The target is the bacterial large ribosomal subunit protein bL17.

Target sequence: MRHRVKMRKLKRPTPHRLALLRQLACDLILSGKIETTTAKAKELRRFVEKLITKAKEFDPNNTKSPQSINSARYIFSFLQNKKAVKKLLEEITPKFKDRPGGYIRIIKLYQRAGDSAQKSIITFVN

The site is mostly helical, with hydrophobic side chains lying among many arginines and lysines. The binder is a 94-residue helical minibinder.

Starting sequence: DEEELEEYEEDLEGIDEDDEDYGSFEKRVAKLMRMMNKAERRGDDELLYVLFVFMAKIFLYDDDDDEEFEKIVKEAEKIFKKRLKELEKEKEQQ

Binder helix 1 lies against target L18, Y74 and F78, helix 2 meets target R73, and helix 3 covers target I69, A72 and F76. All structures and binding outcomes here come from computation, and none is measured. Each mutant is made from and compared with the baseline, the best design so far.

## Mutant 1: F52V + F59Y

In helix 3, binder F52 rests on target T63, I69 and A72, and binder F59 on target F76, Q80 and V85. Predicted affinity decreases. The mutant cannot be placed reliably; valine may underfill one patch, or the added hydroxyl may suit the other poorly.

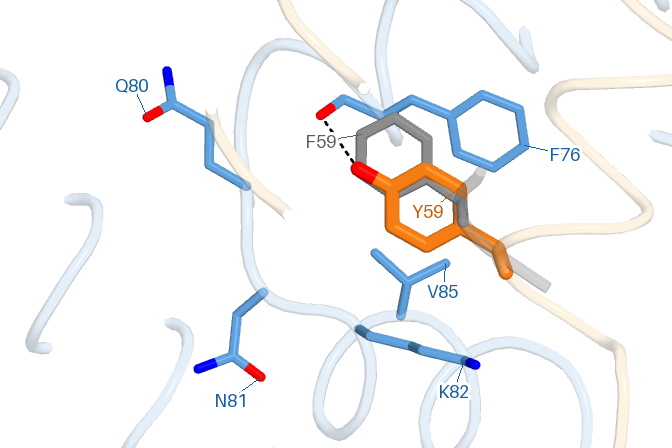
F59Y near target F76, Q80 and V85, with the old side chain gray, the new one orange and target residues blue. Throughout, dashed lines are the polar contacts of just the one model drawn; the description keeps to bonds found in a majority of the models.

## Mutant 2: E9A + F52W

Binder E9, in helix 1, forms a salt bridge with target R73, while F52 covers the patch around target I69. The pair lowers predicted affinity and leaves the binding geometry uncertain. Either the lost charge or the bulk of tryptophan could be responsible.

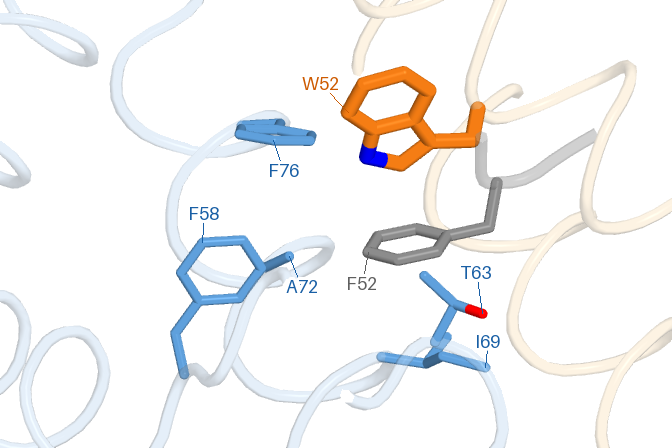
F52W overlaid on the baseline pose, near target F58, T63, I69 and A72.

## Mutant 3: Y8F + F59L + Y61D

Binder Y8 sits among target L18, F47, Y74, S77 and F78. Binder F59 lies against target F76, Q80 and V85, and loop residue Y61 has a backbone hydrogen bond to target K82. Predicted affinity decreases. No dependable complex emerges, though removing two aromatic rings may cost packing.

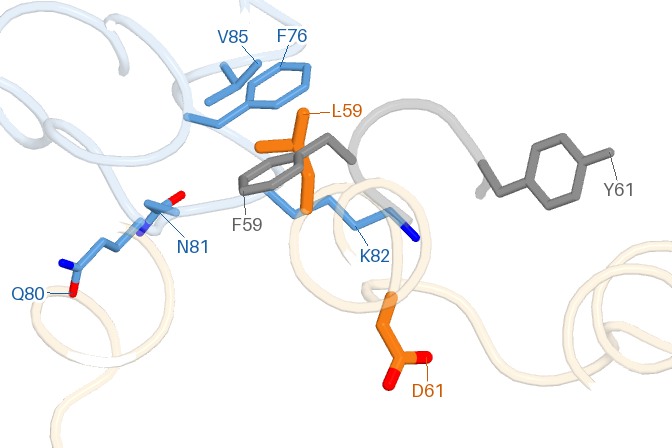
F59L and Y61D overlaid on the baseline pose, near target F76, K82 and V85.

## Mutant 4: Y49Q + I58L

In helix 3, binder Y49 contacts target K64 and I69, while I58 only grazes target K82. Predicted affinity increases, and both substitutions enter the baseline. Q49 now lies against target T63 and K64, and L58 remains marginal. Glutamine may suit this polar loop, or leucine may favor the helix.

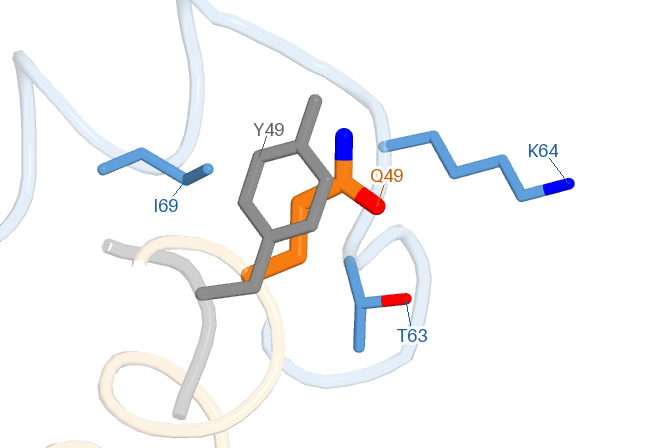
Y49Q near target T63, K64 and I69.

## Mutant 5: A56I

Binder A56, in helix 3, touches target P60. This single substitution increases predicted affinity and is kept. I56 meets the same proline, probably covering it more fully with its larger hydrophobic side chain. Elsewhere, binder D1 gains a salt bridge to target K54, and Q49 leaves target T63.

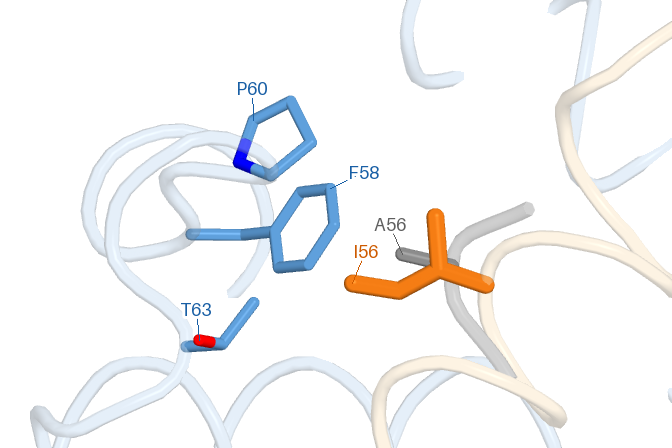
A56I near target F58, P60 and T63.

## Mutant 6: F52L

Binder F52 now contacts target F58, T63, I69 and A72. Predicted affinity is about unchanged, so phenylalanine stays. Leucine retains only target T63 and I69, but binder I56 reaches target F58 and F76, which may compensate.

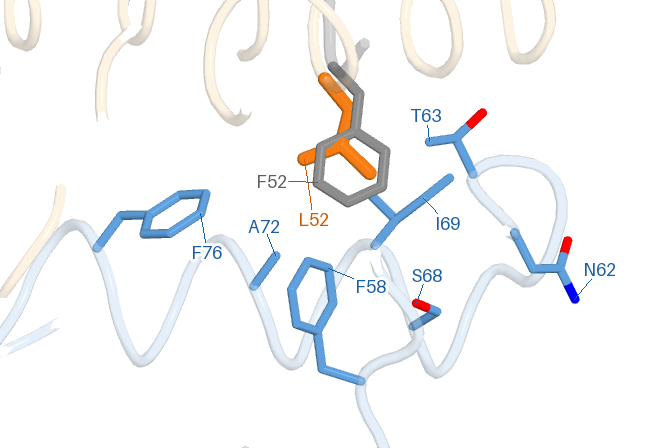
F52L near target F58, T63, I69 and A72.

## Mutant 7: N37Q + L58W

Binder N37, in helix 2, hydrogen-bonds to target R73, and L58 skims target K82. The result is a decrease in predicted affinity. Q37 loses its hydrogen bond, while W58 makes a backbone one to target K82. Although packing appears elsewhere, binder D11 loses target R22 and Q80, and Y8 loses target S77. These losses plausibly outweigh the gains.

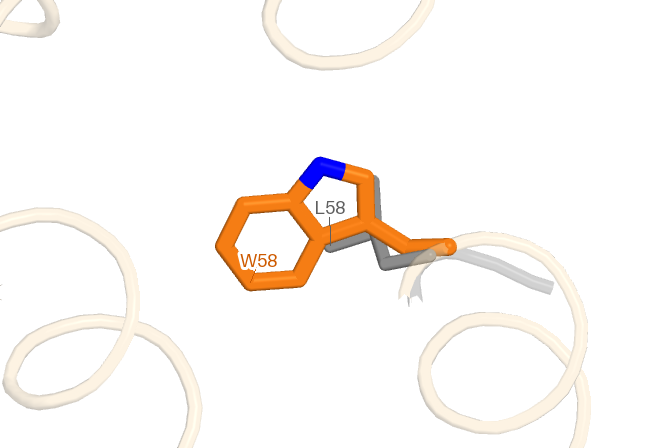
L58W in the binder.

## Mutant 8: L5M + F25L

Binder L5, in helix 1, leans on target R73, and F25, in helix 2, on target K82. Predicted affinity falls. M5 shifts to target Y74, and L25 still touches target K82. Poorer coverage of the two long basic side chains is possible, but the contacts give no clear explanation.

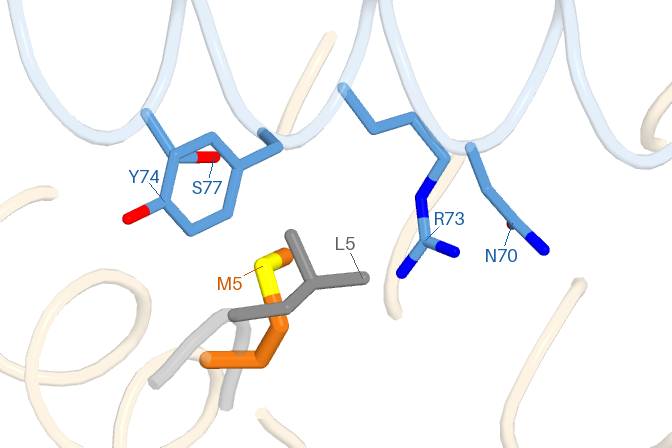
L5M near target N70, R73, Y74 and S77.

## Mutant 9: L60R

Binder L60 ends helix 3 against target F58 and L89, with a backbone hydrogen bond to target K86. Predicted affinity holds roughly level, and the baseline stands. Arginine makes only glancing contacts. New ones elsewhere, including binder V29 with target F76 and F59 with target L89, may offset the loss.

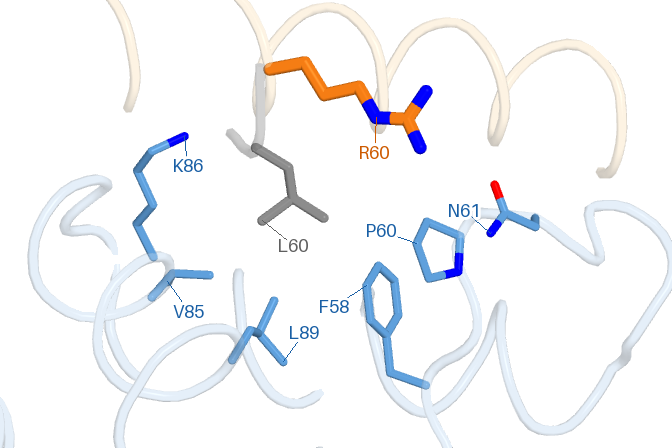
L60R near target F58, P60, K86 and L89.

## Mutant 10: Y8H + F52V

Binder Y8 contacts target L18, Y74, S77 and F78, and F52 occupies the patch around target I69. Predicted affinity decreases sharply, with no reliable placement of the binder. Shrinking side chains at two hydrophobic patches together probably removes too much packing.

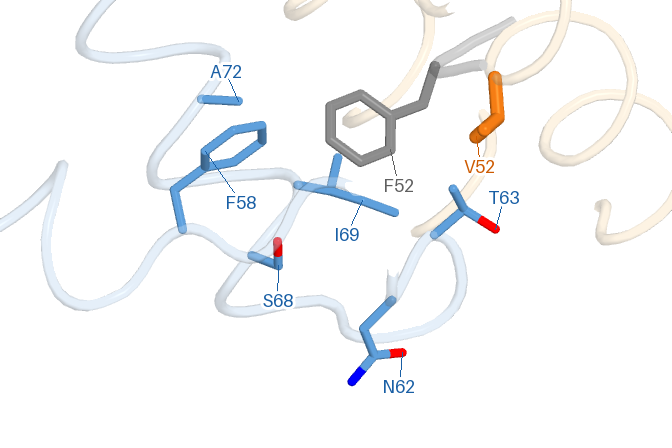
F52V overlaid on the baseline pose, near target F58, T63, I69 and A72.

## Mutant 11: D1P + D63K

Binder D1 forms salt bridges with target K50 and K54, while loop residue D63 brushes target K82. There is little change in predicted affinity, and neither substitution is kept. P1 loses both bridges, and K63 stays peripheral. Terminal salt bridges may be worth little, or a new backbone hydrogen bond between binder F59 and target K82 may compensate.

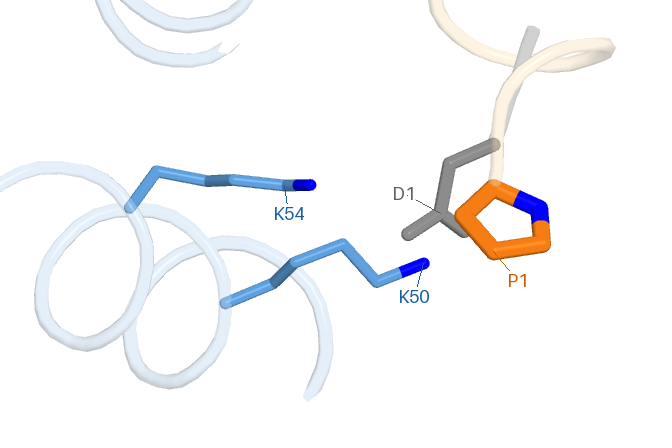
D1P near target K50 and K54.

## Mutant 12: M36N + F52E + M55Q

Binder M36 lies along target R73, F52 covers the patch around target I69, and M55 meets target F76. A large decrease in predicted affinity follows. No trustworthy pose is available, but all three replacements are polar, and burying them, especially the glutamate, is likely costly.

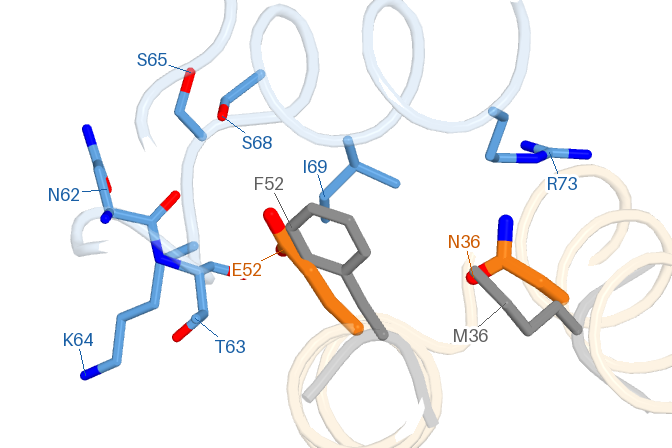
F52E and M36N overlaid on the baseline pose, near target T63, I69 and R73.

## Mutant 13: E7Y + Y8F

In helix 1, binder E7 touches and forms a salt bridge with target R12, while Y8 contacts target L18, Y74, S77 and F78. Predicted affinity increases greatly, making this the baseline. Y7 spreads over target R12, P13 and L18 and hydrogen-bonds to the P13 backbone. F8 keeps the old contacts and adds target F47. Broader aromatic packing likely explains the gain, though neither substitution is tested alone.

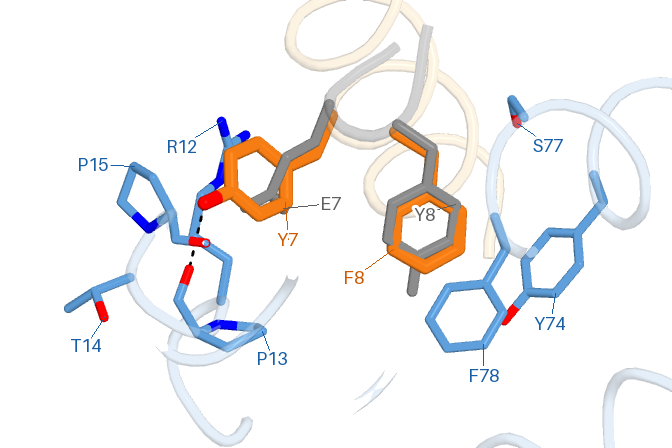
E7Y and Y8F near target R12, P13, Y74 and F78.

## Mutant 14: E2Q + D11N

In helix 1, binder E2 has no lasting target contact, while D11 touches target L18 and forms a salt bridge with target R22. Predicted affinity stays about the same, and the baseline is retained. N11 keeps the packing and hydrogen-bonds to the arginine, apparently an adequate replacement.

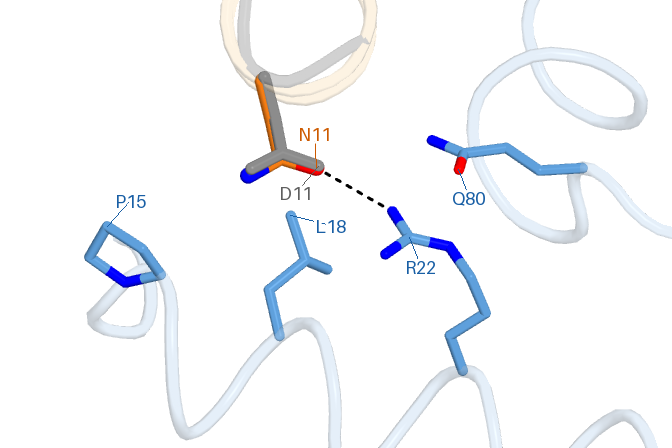
D11N near target P15, L18, R22 and Q80.

## Mutant 15: K57R + L58I

In helix 3, binder K57 scarcely reaches target K82, to which binder L58 now has a backbone hydrogen bond. Predicted affinity drops steeply. R57 makes no stable contact and I58 keeps the bond, so the contacts do not explain the drop. Beta-branched isoleucine may strain the helix, consistent with mutant 4, but its effect is not isolated.

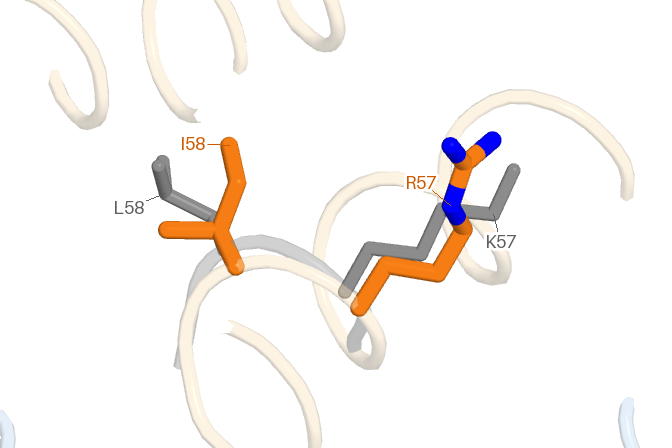
K57R and L58I in the binder.

## Mutant 16: E26Q + R28L + Y61S

In helix 2, binder E26 lightly touches target Q80, and R28 has no steady target partner. Binder Y61 has a backbone hydrogen bond to target K82. Predicted affinity increases, and all three are carried forward. Q26 hydrogen-bonds to target Q80, and L28 remains off the interface. S61 keeps the backbone bond and adds another hydrogen bond to target K82, although binder D63 loses its own. The new polar contacts may account for the gain.

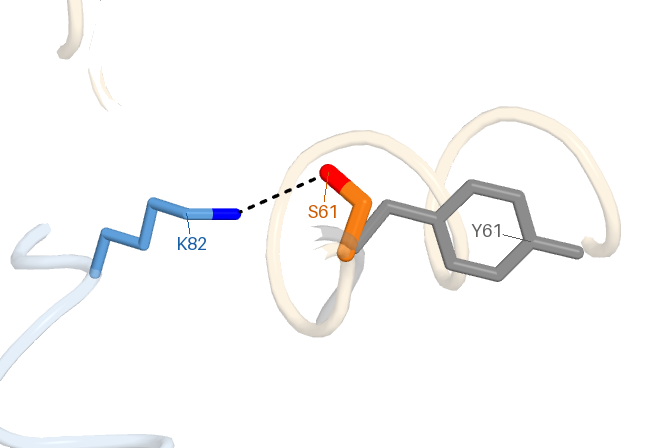
Y61S near target K82.

## The resulting design

The best design is mutant 16, carrying E7Y + Y8F + E26Q + R28L + Y49Q + A56I + I58L + Y61S. Its predicted affinity is far above that of the start, and its interface is modelled with confidence.

Final sequence: DEEELEYFEEDLEGIDEDDEDYGSFQKLVAKLMRMMNKAERRGDDELLQVLFVFMIKLFLSDDDDDEEFEKIVKEAEKIFKKRLKELEKEKEQQ

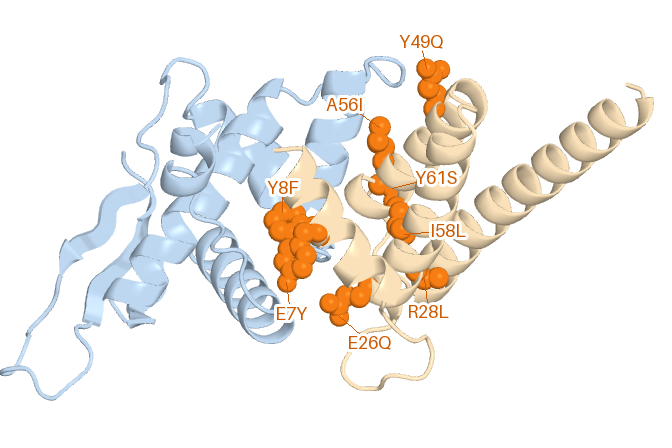
The final complex, with the target pale blue, the binder pale orange and side chains that differ from the start as orange spheres.

## What the target wants

The predictions favor two hydrophobic anchors. On helix 1, aromatic Y7 and F8 cover target P13, L18, F47, Y74 and F78. On helix 3, F52, M55, I56 and F59 cover target F58, P60, I69, F76 and V85. Isoleucine over alanine at binder position 56 is the only isolated gain, and position 52 accepts leucine about as well as phenylalanine.

Around these anchors, the favored design pairs binder E4 with target R46 and K50, and binder E9, N37 and E40 with target R73. Neutral polar Q26 and S61 hydrogen-bond to target Q80 and K82, respectively. Binder positions 1, 2, 11, 60 and 63 tolerate the substitutions tried.

The predictions argue most strongly against shrinking several anchor residues together or making them polar, and against K57R + L58I. Valine, tryptophan and glutamate at binder position 52 also merit caution, as do N37Q + L58W and L5M + F25L, though all of this evidence comes from combined substitutions.